# Side-chain recognition between a minibinder and a NifU domain protein

The target is the NIF system FeS cluster assembly NifU N-terminal domain-containing protein from Candidatus Shapirobacteria.

Target sequence: MDDIYKEIILEHYQNPNHRGKIEAERNVGNANKRSSNVSLRSKVYVAGEVNMTCGDSLKIFAKIINDKIVDAKFEGGGCAISMAAVDMLLDKVIGMKLSDVKKMSGAEIEKMMGVELTPSRKKCAYLGLEVLKKL

Starting minibinder: PSRAEKIAAMSAILPPRDRAKFARAVREQPGEVDGFLDLLELFQHNGATIAGQRLFFRRFFRN

Predicted starting complex, target first:
């Protein structure tokens, strides 16, 4: 059991499914991107966060149509736990409504990862969800 | 413990071939070494055995 979860985490760290960005004909700096956490337009939305404690940085690109996340990618660097966790999270949330994703809690992240997290590692594991909630 | 202390501790428990491979990774793939140390700590809660750490090293750096 633990070996299965460890292998899943390791695979998402070493061979992520969602690392990269989404090309939306406009870059983030030129797009009519809003600073709000939610946009009602069918566009690529971008949000990010920096965890100054460990130097983690994370940016998520999400293509959203009618509140549904239809594609998502991330860029970033930092601890392996945050990188693996965000890749696993994006597998889970593609196909979901953003409004439902915003209701998710850290308990959902802990269930997804399937391993015990120390308090310090919970900050790393939650980073992706916190960024998604900013969309 | 510091990154240097973690690297030294890991080197001390590796067999000679694996120790050489780890030393090369420290020089050439420092980001991967950081990722290895992060996941080693995550997976080895409540203390880790030397055998378990060696097994995870081989899994992480397999080629």
């Amino acid at each position: 059991m633990d070996d299965i979860y460890k292998e899943i985490i390791l695979e998402h760290y070493q061979n992520p499914n969602h690392r990269g960005k989404i090309e939306a004909e406009r870059n983030v700096g030129n797009a009519n991107k809003r600073s709000s956490n939610v946009s009602l337009r069918s566009k690529v939305y971008v949000a990010g966060e920096v965890n100054m404690t460990c130097g983690d940085s994370l940016k998520i690109f999400a293509k959203i149509i009618n509140d549904k996340i239809v594609d998502a990618k991330f860029e970033g660097g930092g601890c392996a736990i945050s990188m693996a966790a965000v890749d696993m999270l994006l597998d889970k949330v593609i196909g979901m409504k953003l409004s439902d994703v915003k209701k998710m809690s850290g308990a959902e992240i802990e269930k997804m990862m399937g391993v015990e997290l120390t308090p310090s590692r919970k900050k790393c594991a939650y980073l992706g969800l916190e960024v998604l909630k900013k969309l | 413990p510091s990154r240097a202390e973690k690297i030294a501790a890991m080197s001390a428990i590796l067999p000679p071939r694996d120790r050489a491979k780890f030393a090369r990774a420290v020089r050439e793939q420092p980001g991967e070494v950081d990722g290895f140390l992060d996941l080693l700590e995550l997976f080895q809660h409540n203390g880790a055995t030397i055998a378990g750490q060696r097994l995870f090293f081989r899994r992480f750096f397999r080629n």

All structures and effects on binding described here are computed predictions, not measurements.

## 1. p.Gly31Arg

The substitution p.Gly31Arg is predicted to be neutral for binding. In the binder's third helix, glycine and arginine alike only graze target Tyr13, so the longer side chain finds no new partner. The starting sequence remains the working design, the best so far.

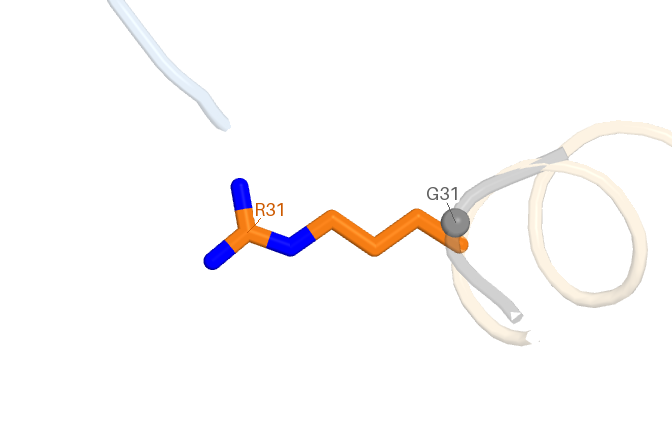
Close-up of p.Gly31Arg, with the old side chain gray and the new one orange; target residues, blue when shown, are too distant to be drawn. Only one of the repeated predictions is pictured each time, with dashes for its possible hydrogen bonds; the text counts only contacts that most of the models share.

## 2. p.Phe60Arg

One would expect the p.Phe60Arg variant to bind more weakly than the working design. Binder Phe60, in helix 4, rests against target Leu10 and Tyr13 and makes a backbone hydrogen bond to Gln14. Arginine still reaches Tyr13 and Gln14 but loses that bond and the nonpolar contact with Leu10, either of which may explain the decline. Phenylalanine stays.

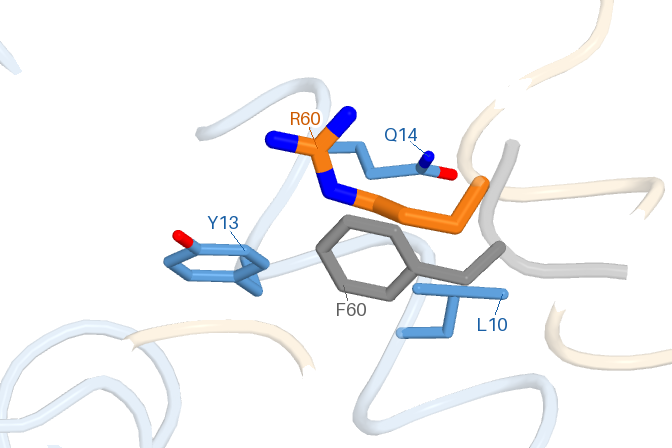
The p.Phe60Arg site with target Leu10, Tyr13 and Gln14.

## 3. p.Phe43Ser

This candidate tries p.Phe43Ser; modelled binding drops sharply. Binder Phe43, in helix 3, lies against target Lys6 and Ile9, whereas the serine variant cannot be placed reliably on the target. A small hydroxyl side chain probably offers too little nonpolar surface here, and it is rejected.

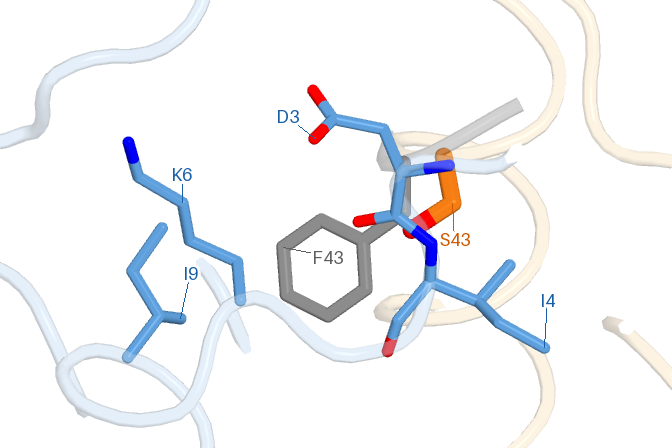
The p.Phe43Ser site with target Asp3, Ile4, Lys6 and Ile9.

## 4. p.Leu42Tyr

Here p.Leu42Tyr greatly lowers predicted binding. Binder Leu42, in helix 3, meets the aliphatic target residues Ile81 and Val115. Tyrosine keeps both and adds Leu117 and Arg121, so lost contacts do not explain the result. Its bulk or hydroxyl may suit this patch poorly, and leucine is retained.

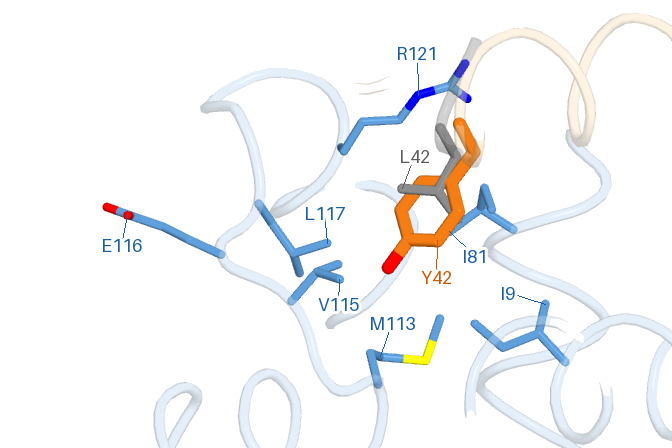
The p.Leu42Tyr site with target residues including Ile81, Val115, Leu117 and Arg121.

## 5. p.Phe43Ile

All told, the p.Phe43Ile variant is predicted to bind more strongly. Isoleucine still touches target Lys6 but gives up the backbone hydrogen bond to it and the contact with Ile9. Farther along helix 3, binder His45 now meets target Thr118, while binder Asn46 contacts target Val115 and hydrogen-bonds to the Glu116 backbone. The smaller hydrophobe may let the helix settle against this target loop. Ile43 enters the working design.

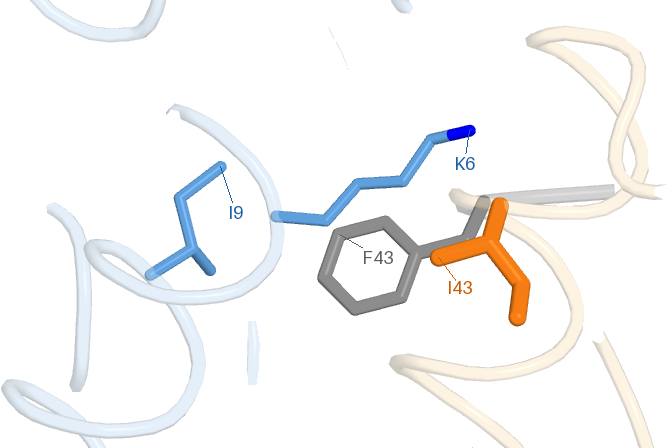
The p.Phe43Ile site with target Lys6 and Ile9.

## 6. p.Leu39Ile, p.Ile43Tyr, p.Arg59Asn and p.Phe60Thr

Together, these substitutions are predicted to be highly unfavorable for binding. The replaced residues cover target Lys6, Leu10, Tyr13 and Ala80 and form a salt bridge with Glu7. No dependable arrangement of the complex emerges afterward, and no single change can be blamed. All are discarded.

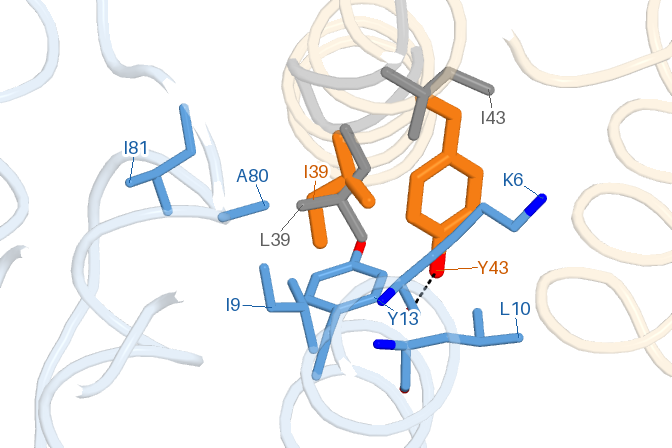
The p.Leu39Ile and p.Ile43Tyr sites with target Lys6, Ile9, Leu10, Tyr13, Ala80 and Ile81.

## 7. p.Arg59Lys

One would expect the p.Arg59Lys variant to bind about as tightly as the working design. From helix 4, lysine preserves arginine's packing and salt bridge with target Glu7, suggesting that either cation serves. Arginine remains in place.

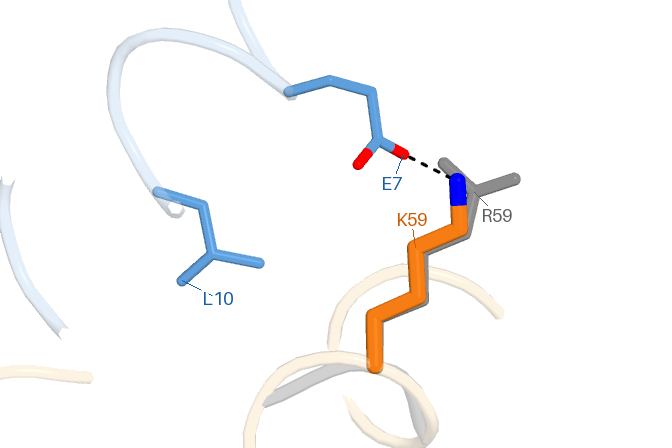
The p.Arg59Lys site with target Glu7 and Leu10.

## 8. p.Glu41Ala

With p.Glu41Ala, computed binding drops. Binder Glu41, in helix 3, forms a salt bridge with target Arg121, which the short, uncharged alanine scarcely reaches. Loss of the ion pair is the likely cost, so glutamate is kept.

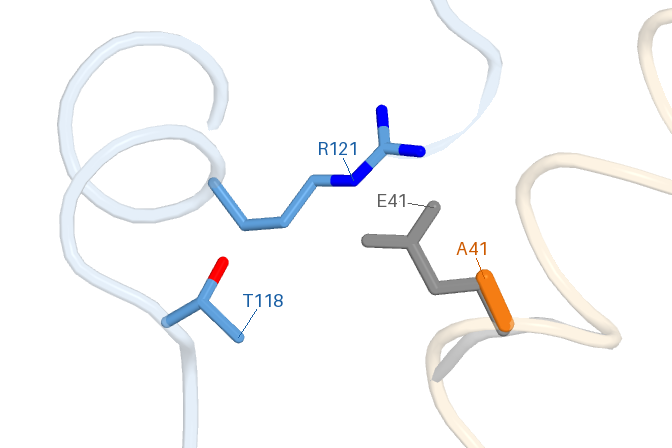
The p.Glu41Ala site with target Thr118 and Arg121.

## 9. p.Phe60Leu

Here p.Phe60Leu lowers predicted binding steeply. Like arginine, leucine touches target Tyr13 and Gln14 but loses Leu10 and the hydrogen bond to Gln14. Binder Leu39 also parts from target Leu10. Hydrophobicity alone apparently cannot replace these interactions, and the candidate is dropped.

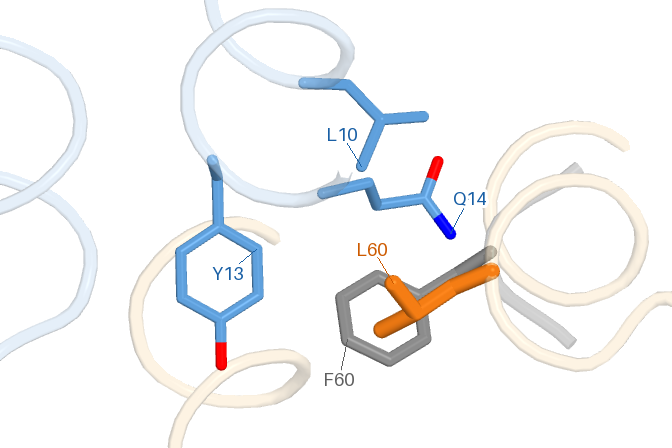
The p.Phe60Leu site with target Leu10, Tyr13 and Gln14.

## 10. p.Asp38Gln

Overall, the p.Asp38Gln variant is modelled as binding far more weakly. Binder Asp38, in helix 3, touches target Cys79, hydrogen-bonds to the Ala80 backbone and pairs with Arg121. Glutamine keeps only the Ala80 interactions, and neighboring binder leucines lose target Leu10 and Ile81. Since the hydrogen bond survives, the missing charge or extra length is probably responsible. Aspartate stays.

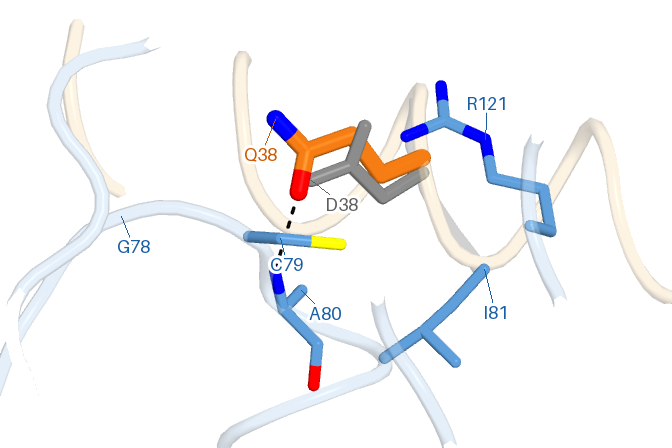
The p.Asp38Gln site with target Gly78, Cys79, Ala80, Ile81 and Arg121.

## 11. p.Ala9Glu, p.Glu41Asp, p.Ile43Leu and p.His45Arg

This combination is computed to be strongly unfavorable for binding. Binder Ala9, in helix 1, has no consistent partner, but the other replaced residues engage target Arg121, Lys6 and the loop from Glu116 to Thr118. Although some changes are conservative, the variant has no well-defined binding mode. The cause cannot be isolated, and none is adopted.

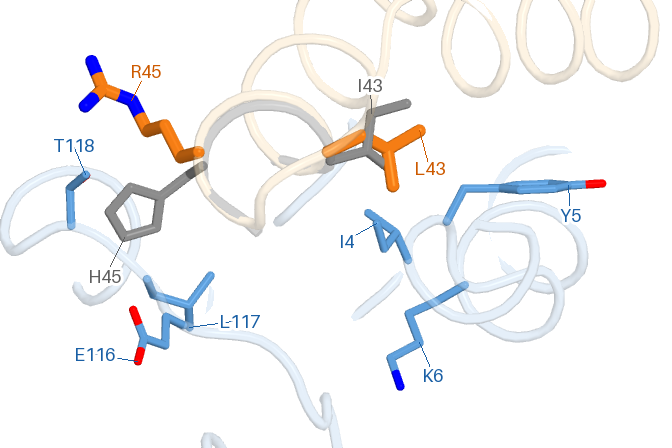
The p.His45Arg and p.Ile43Leu sites with target residues including Lys6, Glu116, Leu117 and Thr118.

## 12. p.Leu39Met, p.Ile43Gln, p.His45Asn and p.Asn46Met

One would expect this variant to bind much more weakly than the working design. It alters helix 3 where it faces both the target helix bearing Lys6, Leu10 and Tyr13 and the loop from Val115 to Thr118. Its placement is too uncertain to assign new contacts or individual effects, and it is set aside.

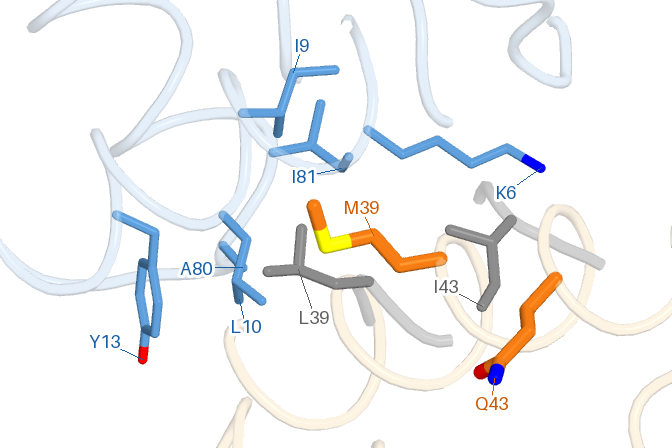
The p.Leu39Met and p.Ile43Gln sites with target Lys6, Ile9, Leu10, Tyr13, Ala80 and Ile81.

## 13. p.Gly52Lys

This candidate tries p.Gly52Lys; modelled binding rises. Binder Gly52, in helix 4, makes no lasting contact, while lysine just brushes target Asp3. So light a touch explains little, although attraction between opposite charges can act without close packing. Lys52 joins the working design.

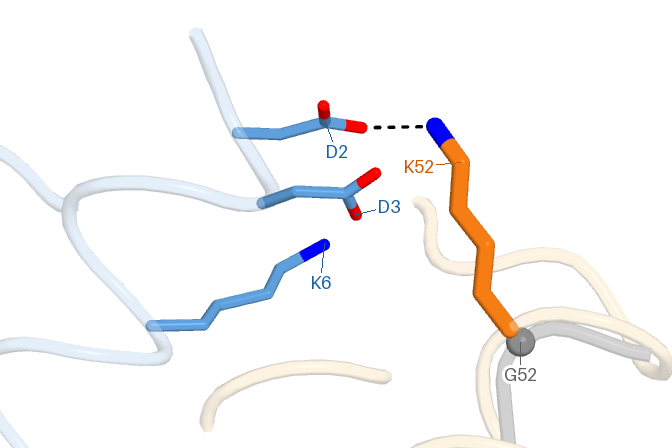
The p.Gly52Lys site with target Asp2, Asp3 and Lys6.

## 14. p.Asp38Gly, p.Leu39Ala, p.Asn46Tyr and p.Arg59Met

Here the combined substitutions greatly lower predicted binding. They remove the charges paired with target Arg121 and Glu7, shorten the leucine against Leu10, Tyr13 and Ala80, and replace the asparagine bonded to the Glu116 backbone. Any of these could contribute, and the complex cannot be modelled with confidence. The working design is unchanged.

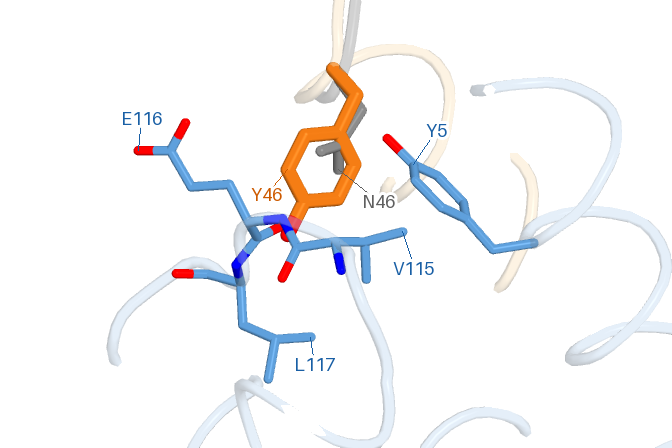
The p.Asn46Tyr site, with the variant laid onto the earlier design's pose, beside target Tyr5, Val115, Glu116 and Leu117.

## 15. p.Ile43Phe, p.His45Arg, p.Ala51Glu and p.Phe56Trp

All told, this variant is predicted to bind more strongly. In helix 4, binder Phe56 touches only target Leu10, whereas the broader tryptophan spans Asp3, Lys6, Glu7 and Leu10. The restored binder Phe43 reaches target Ile9 and Leu10 as well as Lys6. Binder Arg45 keeps only target Thr118 among histidine's partners, and position 51 has no steady contact before or after.

Elsewhere, binder Phe36 and Leu39 gain nonpolar contacts, while Asp38 loses its hydrogen bond to target Ala80. More continuous packing plausibly explains the gain, but no substitution can take sole credit. All four are carried forward.

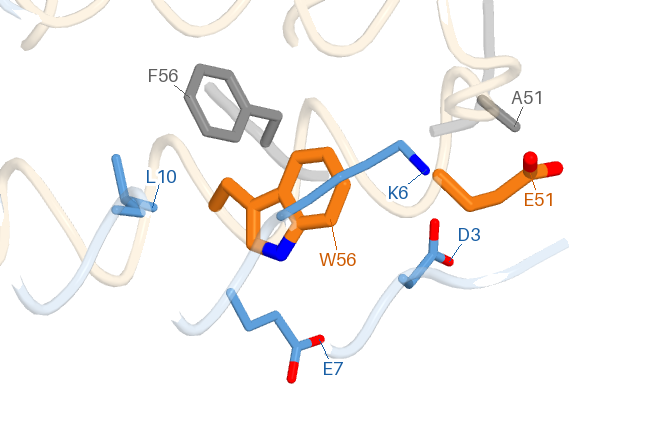
The p.Phe56Trp and p.Ala51Glu sites with target Asp3, Lys6, Glu7 and Leu10.

## 16. p.Phe60Ser

The substitution p.Phe60Ser is predicted to be roughly neutral for binding. Serine gives up the ring's packing against target Leu10, Tyr13 and Gln14 but, unlike arginine and leucine earlier, hydrogen-bonds to Gln14. That bond may suffice, or the fuller coverage of Leu10 in this working design may make the ring dispensable. Phenylalanine is retained.

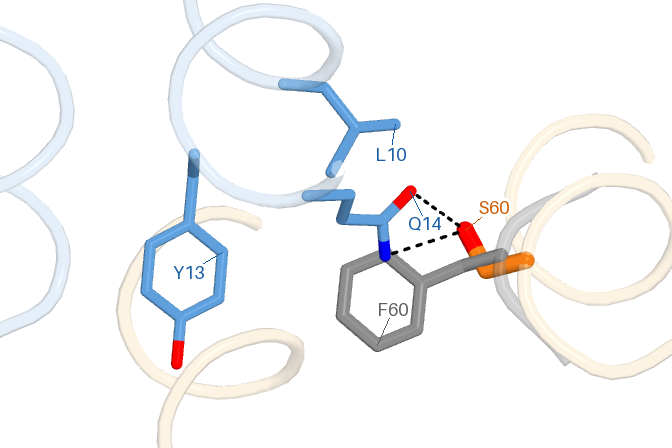
The p.Phe60Ser site with target Leu10, Tyr13 and Gln14.

## 17. p.Ala12Asn

One would expect the p.Ala12Asn variant to bind about as tightly as the working design. Neither residue at this helix 1 position engages the target consistently, so the added amide has nothing to recognize. It is not adopted.

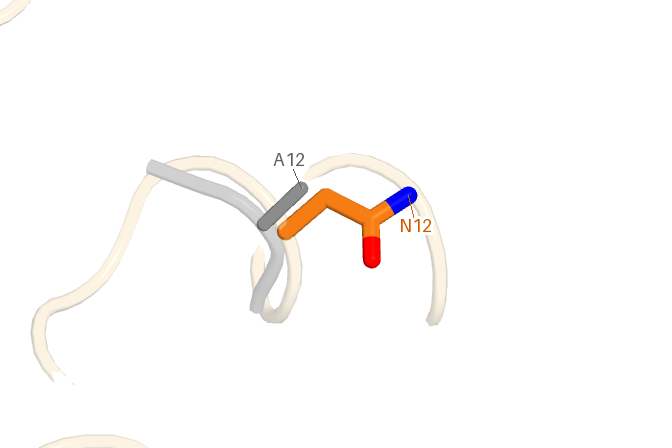
The p.Ala12Asn site, with no target residue near enough to be drawn.

## 18. p.Asn46Met

With p.Asn46Met, computed binding falls sharply. Binder Asn46 lies against target Val115 and Glu116 and hydrogen-bonds to the latter's backbone, while its own backbone bonds to target Lys6. The methionine variant finds no convincing bound position, plausibly because a thioether cannot replace the amide's hydrogen bonding. Asparagine stays.

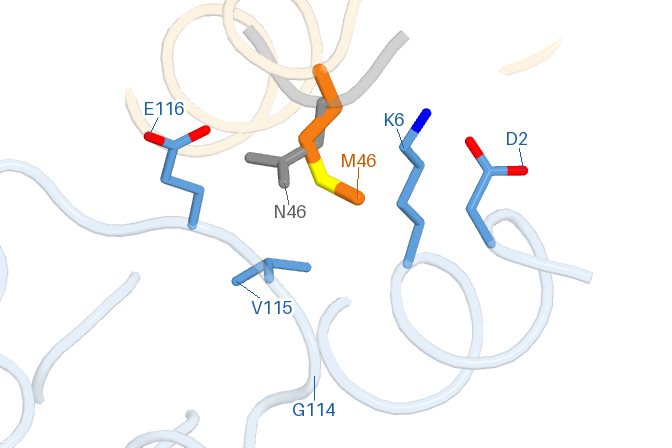
The p.Asn46Met site with target residues including Lys6, Val115 and Glu116.

## 19. p.Gly35Ala, p.Phe43Leu, p.Lys52Glu and p.Trp56Phe

Here the four substitutions lower predicted binding by a wide margin. Binder Ala35 meets target Tyr13 more closely than glycine does, but Leu43 keeps only target Lys6, and Phe56 only target Leu10. Binder Lys52, by now salt-bridged to target Asp3 and Glu7, becomes a glutamate that pairs with target Lys6 but sits near the like-charged Asp3. Thinner packing and repulsion may both contribute, and the set is rejected.

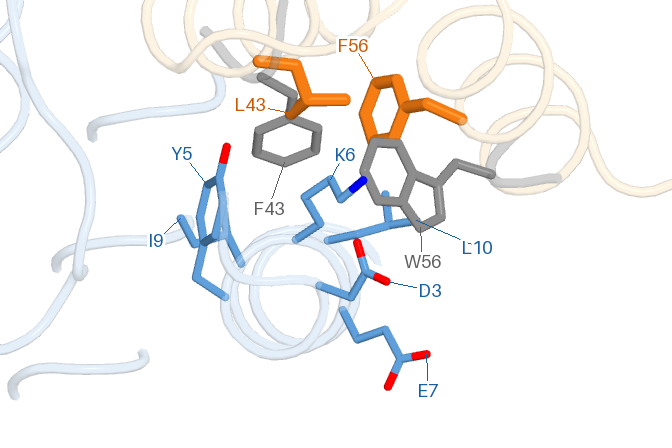
The p.Trp56Phe and p.Phe43Leu sites with target residues including Asp3, Lys6, Glu7, Ile9 and Leu10.

## The final design and the target's preferences

The best design is candidate 15, which has a confidently modelled interface and is predicted to bind far better than the start. Its net changes are p.His45Arg, p.Ala51Glu, p.Gly52Lys and p.Phe56Trp.

Final sequence: PSRAEKIAAMSAILPPRDRAKFARAVREQPGEVDGFLDLLELFQRNGATIEKQRLWFRRFFRN

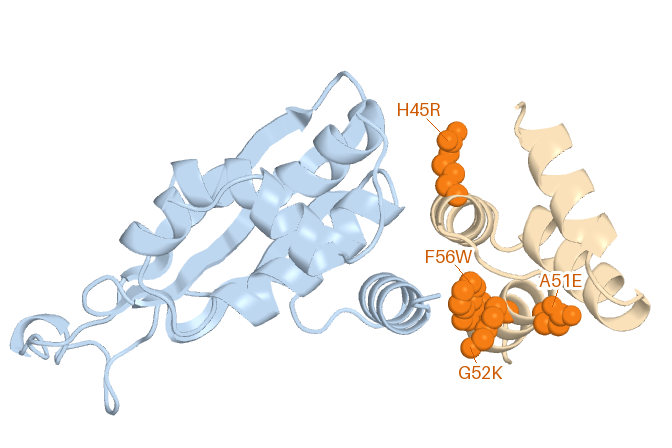
The final complex, with the target pale blue, the binder pale orange and side chains that differ from the start as orange spheres.

The predictions favor a nonpolar center on binder helices 3 and 4. Phe36, Leu39, Phe43 and Trp56 together cover the target surface around Lys6, Ile9, Leu10 and Tyr13, while binder Leu42 fits target Ile81, Val115 and Leu117. Position 43 accepts isoleucine or phenylalanine, and the support for Trp56 comes only from combined changes.

Around this center, they favor complementary polar groups on the binder: acids at 38 and 41 for target Arg121, lysine at 52 for target Asp3 and Glu7, either cation at 59 for target Glu7, and asparagine at 46 for the target's Glu116 backbone. Position 60 takes phenylalanine or, in the final setting, serine, both hydrogen-bonded to target Gln14.

The predictions argue against neutralizing either acid, and against tyrosine at 42, serine at 43, methionine at 46, and leucine or arginine at 60.